Substitutions in a minibinder against UNC-89

An asparagine in a loop of the target stands out at this site, offering both its amide side chain and its backbone for hydrogen bonding, beside strands rich in valine and threonine. The target is listed as muscle M-line assembly protein UNC-89 from Salmonella enterica, and the sequence may be a single domain. All structures and binding outcomes here come from computation, not measurement.

Target sequence: MRLLAVVSKLTGVSTTVESSAVTLNAPSIVKLSVARDEISQLTRINQDLMVTLHSGETITIKNFYVTNDLGASQLVWRKAMARYGG

Starting binder, 92 residues: MSVEKKIKKAIKELEKLLIKLIEYRSSKKGEMPFSKANRMDELMVMLIEIAKKDKKKARKILKAIKRIRRKLKAAADAVRNIIRMLEKIVAQ

Predicted complex (target, then binder):
């Protein structure tokens, strides 16, 4: 189970949640606590985004692809400070 | 439940959530729980969708939200987008 940061594009309110699934009620910026290279696969299922990690763990972001006047949700991962040596 | 009662209930609940948001921000004791922030989003979207369908209701909703803004100055940023969107609908 991973910590997610969710910033609503409607209110600008930032929250965190520890869960393998979240349901968005407005377009949001969703920040994962993982680096990009920890992500094995990004899969669209209807309007939902399923993030599969190399560990086999999954995170489901429901309504990720639902859009409105504020645009679309965005997925962001943890920024690495140093990248050499992998 | 009638649309008018849905509006009144949503405005009342939204005000309570905005008060809660102010409490979390001013106390620094924690952040608003995701479920409550997400409920704020849900209520605001519902009000916007109602407003798109009926300009008379849009004007009533806008007036009610502006009343909340005046009362809760610290929550102004949180309602800025819904006010901007409702003003565009009313001005059309």
């Amino acid at each position: 189970m991973r910590l997610l940061a969710v910033v609503s594009k409607l209110t600008g309110v930032s929250t965190t949640v520890e869960s393998s699934a979240v349901t968005l009620n407005a377009p949001s910026i969703v920040k994962l606590s993982v680096a990009r290279d920890e992500i094995s696969q990004l899969t669209r299922i209807n309007q939902d985004l399923m993030v599969t990690l190399h560990s086999g763990e999954t995170i489901t972001i429901k309504n990720f692809y639902v859009t409105n006047d504020l645009g679309a949700s965005q997925l962001v991962w943890r920024k690495a400070m140093a990248r050499y040596g992998g | 439940m009638s649309v008018e009662k849905k509006i009144k209930k949503a405005i009342k609940e939204l005000e309570k959530l905005l008060i809660k948001l102010i409490e979390y921000r001013s106390s620094k004791k924690g952040e608003m729980p995701f479920s409550k922030a997400n409920r704020m989003d849900e209520l605001m979207v519902m009000l916007i969708e109602i407003a798109k369908k009926d300009k008379k209701k849009a004007r009533k909703i806008l007036k009610a939200i502006k009343r909340i803004r005046r009362k809760l100055k610290a929550a102004a940023d949180a309602v800025r987008n819904i006010i901007r969107m409702l003003e565009k609908i009313v001005a059309q």

At the start, the binder's second helix places Phe34 on target Val6, Thr15 and Val22, Asn38 on Thr23 and Asn25, Asp41 on Ser8, and Met44 on Leu10 and Thr11. Each round alters the parent, the best design so far. Substitutions always refer to the binder.

Round 1 makes L21M/R25Y in the first helix, with a neutral predicted effect on binding. Leu21 rests against target Val13, which methionine only grazes. Arg25 hardly reaches that valine, and tyrosine finds no lasting partner. Little seems to depend on these contacts, and the parent stays.

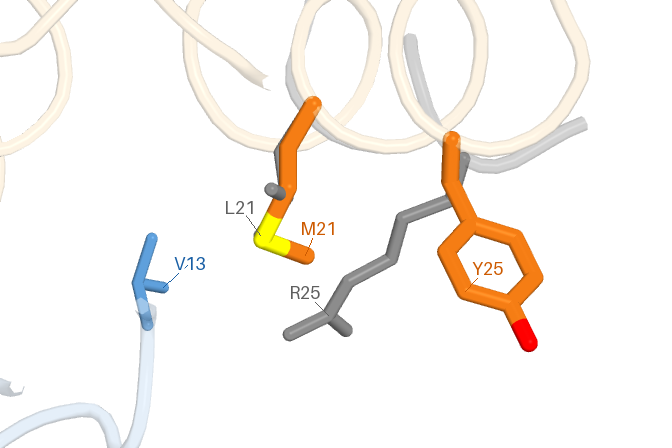
L21M/R25Y near target Val13, with old side chains in gray, new ones in orange and target residues in blue. Throughout, dashed lines are the polar contacts of just the one model drawn; only those that persist from model to model count as bonds in the text.

Round 2, E31M/N38E/N81Y, is predicted to bind far more strongly than the parent. In the binder's loop, Met31 gives up the glutamate's hydrogen bonds to target Thr16 and lies along Ser14, Thr15 and Thr16. Glu38 still bonds to target Asn25 but loses the Thr23 backbone. In the fourth helix, Tyr81 reaches target Leu70, where asparagine had no steady contact. Binder Met40 also meets Thr11, while Lys52 loses its salt bridge to target Asp69. This round cannot divide the credit, and all three substitutions carry forward.

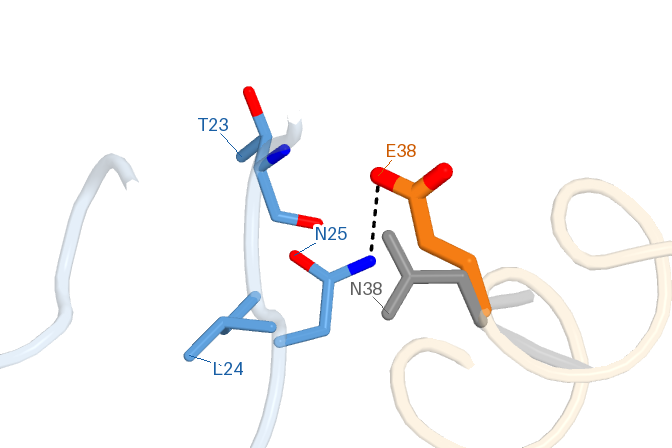
N38E beside target Thr23, Leu24 and Asn25.

Round 3 brings P33F, and predicted affinity goes sharply down. Pro33, in the loop, only brushes target Thr15, and the variant has no reliable docked position. Proline's rigidity may shape the approach to the second helix, something phenylalanine cannot supply.

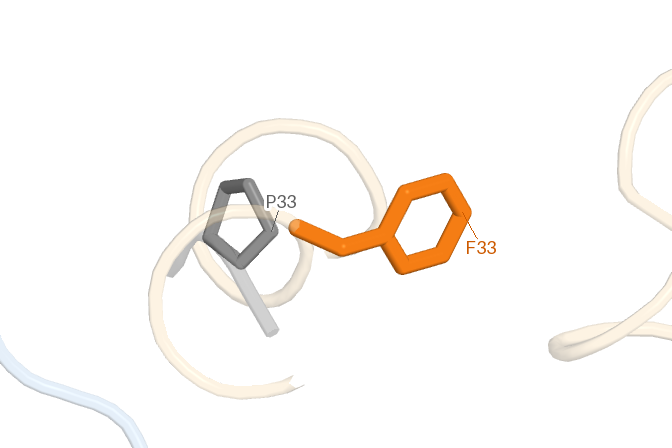
P33F overlaid on the parent's pose, with no target residue close enough to draw.

In round 4, for F34M, we'd expect much weaker binding than the parent's. Phe34 covers target Val6, Thr15, Val17 and Val22, whereas the methionine variant cannot be placed with confidence. This patch of branched side chains probably needs a broad, rigid ring more than a flexible hydrophobic chain.

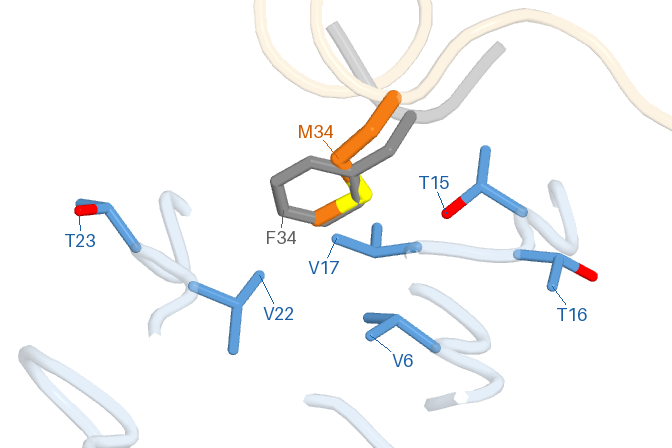
F34M among target Val6, Thr15, Val17 and Val22.

Round 5 is M32E/D77Q, and the prediction is that it greatly weakens binding. Loop residue Met32 skims target Val13, Ser14 and Thr15, and Asp77 in the fourth helix skims Thr11. No convincing complex emerges. Such faint contacts do not explain the loss, and neither substitution can be blamed alone.

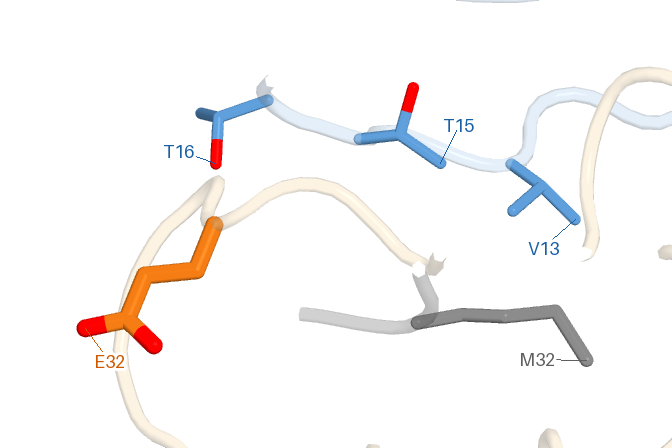
M32E overlaid on the parent's pose, near target Val13, Thr15 and Thr16.

Round 6 tries L21N; relative to the parent, modelled binding deteriorates severely. Asn21 barely reaches target Val13, and binder Met40 leaves Thr11, although Met85 gains Leu70. Methionine also loosened the Val13 contact in round 1 without an overall penalty, so the likelier trouble is a polar amide where greasy side chains support the binder's own packing.

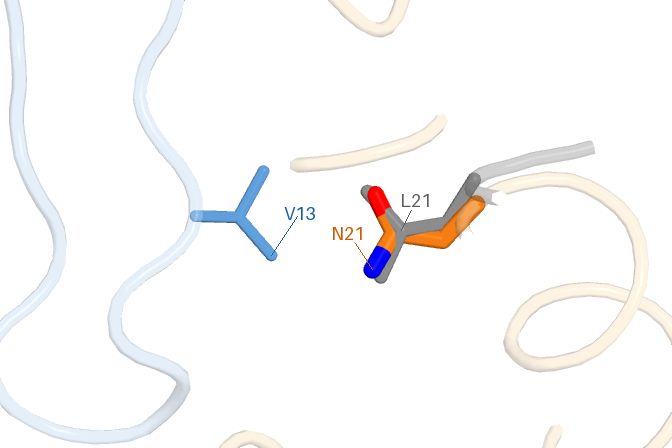
L21N beside target Val13.

Round 7 enters D41F, whose computed effect on binding is strongly unfavorable. Asp41 hydrogen-bonds to target Ser8 and fits against Asn25 and Ala26; with phenylalanine, the docking becomes uncertain. The ring cannot make that bond and is probably too bulky for the space.

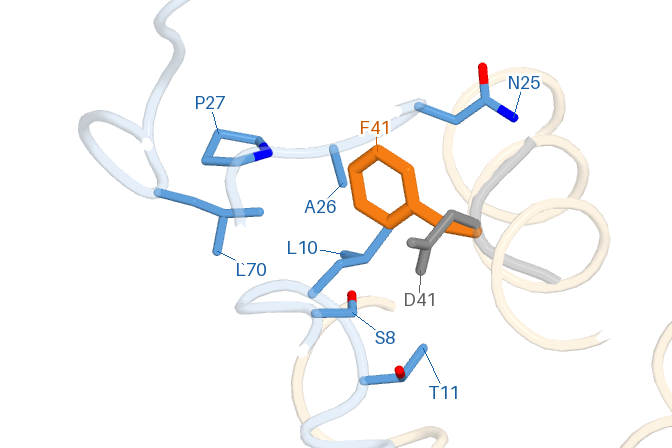
D41F overlaid on the parent's pose, among target Ser8, Leu10, Thr11, Asn25 and Ala26.

Round 8 sets Y81N against the parent, and predicted binding is stronger. Tyrosine only leans on target Leu70. The restored asparagine keeps that contact, adds Leu10, and hydrogen-bonds to the backbone of Lys9 and Leu10. A small amide seems well matched to this loop's exposed backbone, and the gain in round 2 apparently came despite the tyrosine. Asn81 carries forward.

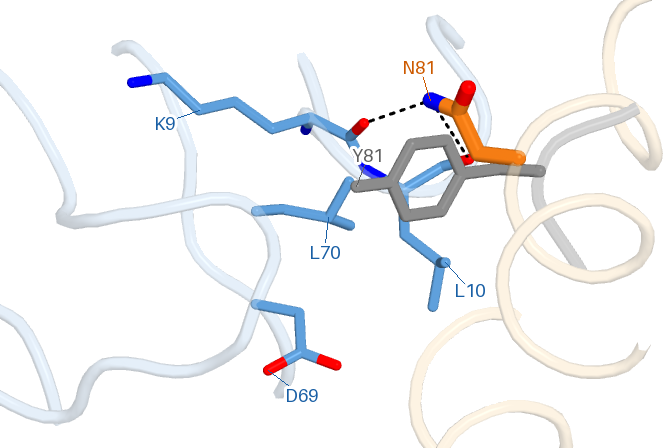
Y81N near target Lys9, Leu10, Asp69 and Leu70.

Round 9 makes M31E, and computed affinity drops steeply. Met31 lies on target Thr15 and Thr16, while the return to glutamate leaves no trustworthy pose. This isolates methionine's value in the present background, perhaps because it covers the threonines without the cost of taking a charge out of water.

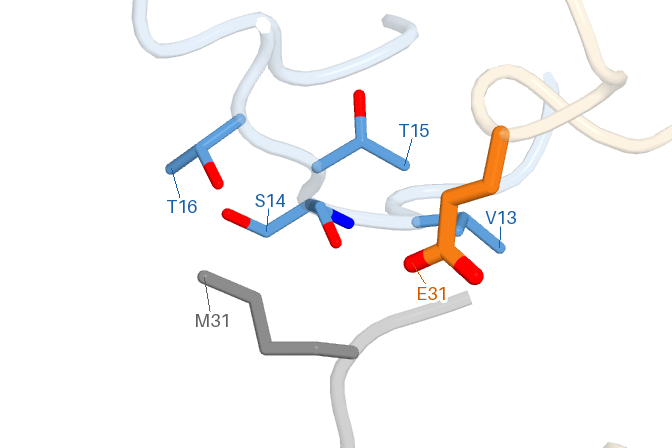
M31E overlaid on the parent's pose, by target Ser14, Thr15 and Thr16.

For G30T/E42M/D77V, in round 10, we'd expect binding to be far weaker than the parent's. Gly30 and Asp77 just reach target Ser14 and Thr11, respectively, and Glu42 rests on Asn25. None of the replacements holds a contact. The binder shifts, Phe34 loses target Val17, and Glu38 loses hydrogen bonds to Asn25. Any of the three could be responsible.

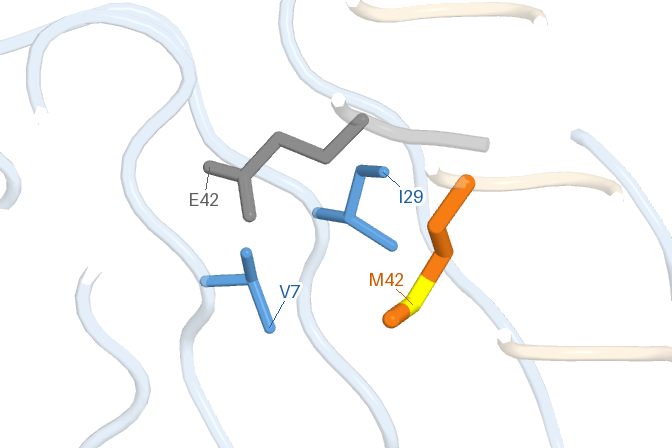
E42M with the old binder overlaid on the new pose, near target Val7 and Ile29.

Round 11 is D41E, and the forecast is that it weakens binding. Glutamate keeps the bond to target Ser8 and the contact with Asn25 but lets go of Ala26. Binder Glu38 and Asn81 lose their bonds to the backbone of Asn25 and Leu10, respectively. The charge is unchanged, so the extra methylene presumably nudges the surfaces out of register.

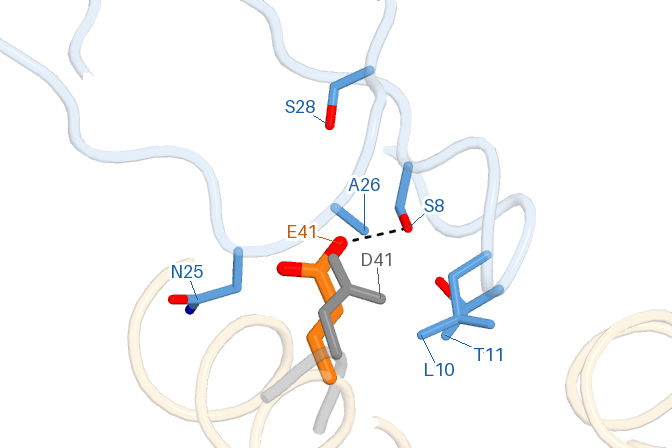
D41E among target Ser8, Thr11, Asn25 and Ala26.

Round 12 tries A78I; relative to the parent, predicted binding improves. Ala78, in the fourth helix, scarcely reaches target Leu10 and Thr11, whereas isoleucine settles against Thr11 and Val13. The larger hydrophobic side chain likely fills a gap beside their methyl groups. Ile78 joins the parent.

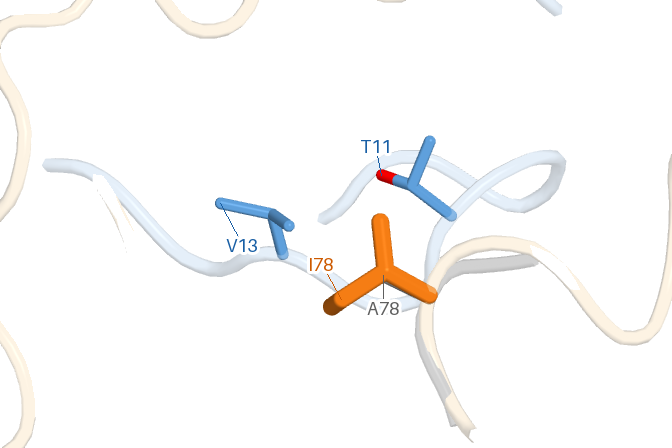
A78I beside target Thr11 and Val13.

Round 13 enters E42P, with a very unfavorable modelled effect on binding. Glu42 sits against target Asn25, and the proline variant finds no dependable placement. Lacking a backbone NH, proline probably distorts the helix that carries much of the interface, so this says little about the need for glutamate itself.

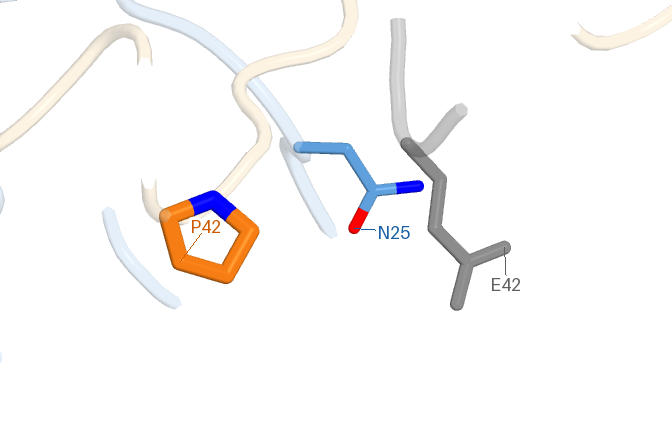
E42P overlaid on the parent's pose, next to target Asn25.

Round 14 compares M31I/I78D with the parent, and predicted binding is much weaker. Met31's packing on target Ser14 and Thr15 fades to a light touch with isoleucine, as does Ile78's on Thr11 and Val13 with aspartate. Binder Glu38 trades the Asn25 backbone for its side chain, and Asn81 loses its bond to Leu10. Shorter reach at 31 and charge at 78 are both plausible causes.

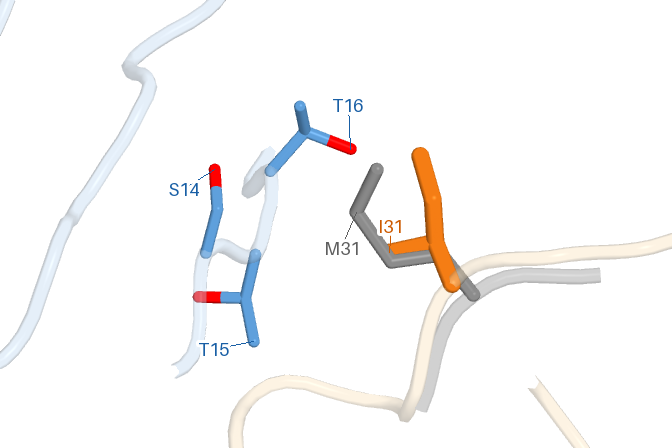
M31I against target Ser14, Thr15 and Thr16.

Round 15 brings E38D/D41E, and expected affinity falls a long way. Asp38 bonds to the side chain of target Asn25 in place of its backbone. Glu41 keeps Ser8 and adds Thr11 but loses Ala26. Binder Met40 gains Thr11, while Glu42 leaves Asn25. The new contacts evidently do not compensate, and D41E was already unfavorable alone.

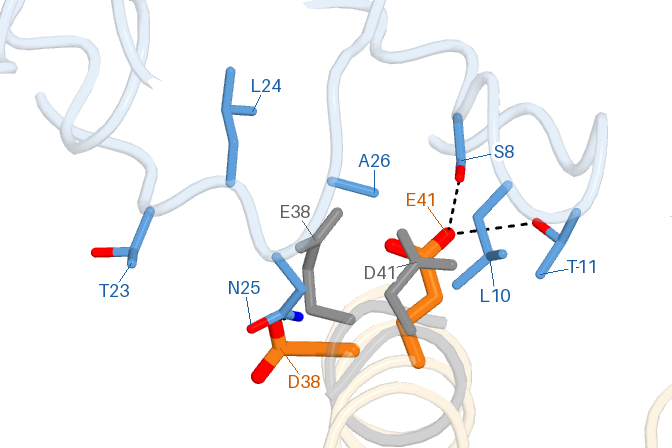
E38D/D41E near target Ser8, Thr11, Thr23, Asn25 and Ala26.

In round 16, for E42L/V45Y/D77Q, we'd expect binding well below the parent's. Val45, in the second helix, only grazes target Leu10 and Asn25; tyrosine spreads over these and Ala26, Pro27 and Asn68, hydrogen-bonding to the last. Leu42 loosens the contact with Asn25, and Gln77 stays as marginal as aspartate. The broader footprint does not account for the result, and the substitutions cannot be separated.

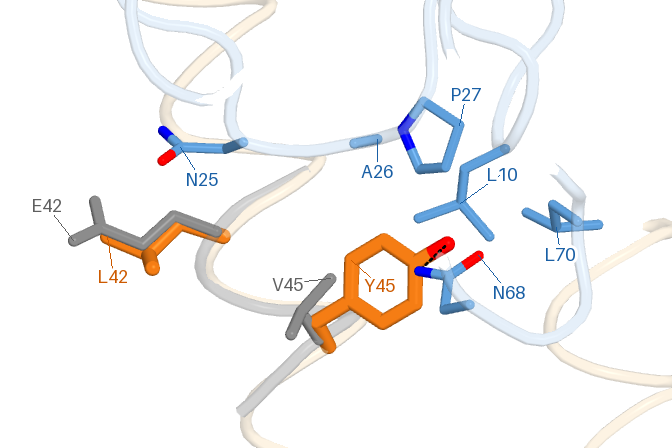
E42L/V45Y near target Leu10, Asn25, Ala26, Pro27 and Asn68.

Round 17 is E38N/V45T, and the prediction is that it strengthens binding. Asn38 keeps the glutamate's backbone bonds with target Asn25, engages that residue's side chain, and regains the Thr23 backbone. Its amide can both donate and accept hydrogen bonds, which should suit a strand edge. Thr45, about valine's size, adds a hydrogen bond to the Asn25 backbone. Both carry forward, and the credit stays with the pair.

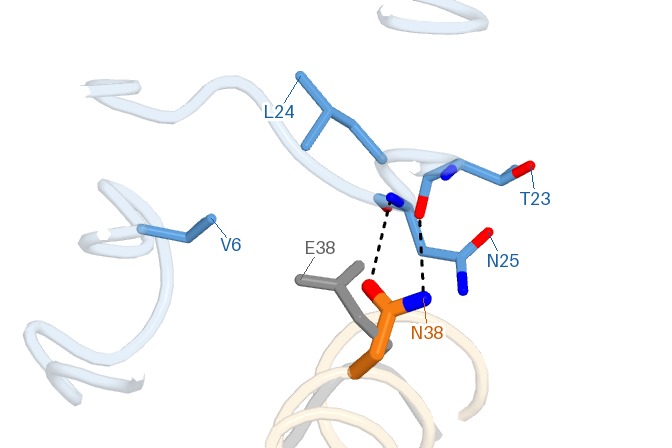
E38N near target Val6, Thr23, Leu24 and Asn25.

This design is the best overall, with a confidently modelled interface and far stronger predicted binding than the start. Since positions 38 and 81 have returned to asparagine, its net change is E31M/V45T/A78I.

Final binder: MSVEKKIKKAIKELEKLLIKLIEYRSSKKGMMPFSKANRMDELMTMLIEIAKKDKKKARKILKAIKRIRRKLKAAADIVRNIIRMLEKIVAQ

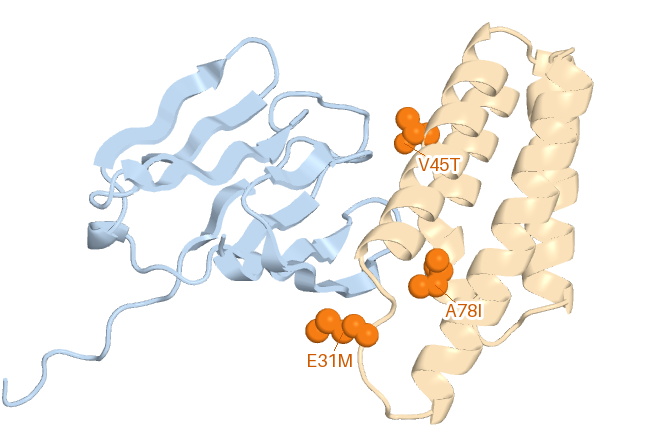
The final complex, with the target in pale blue, the binder in pale orange and side chains that differ from the start as orange spheres.

The predictions favor compact polar side chains around the target's loops: binder Asn38 at Thr23 and Asn25, Thr45 at the Asn25 backbone, Asp41 at Ser8, and Asn81 at the backbone of Lys9 and Leu10. They favor hydrophobic cover nearby, with the ring of Phe34 on target Val6, Thr15, Val17 and Val22, the long chain of Met31 along Ser14 to Thr16, and Ile78 on Thr11 and Val13. Binder Glu42, Met44 and Met85 complete the interface at Asn25, Leu10 and Thr11, and Leu70, respectively.

The predictions also favor keeping Pro33 and a hydrophobic residue at 21. They argue against glutamate at 31, methionine at 34, a longer or bulkier side chain at 41, tyrosine at 81, and proline at 42 in the main contact helix.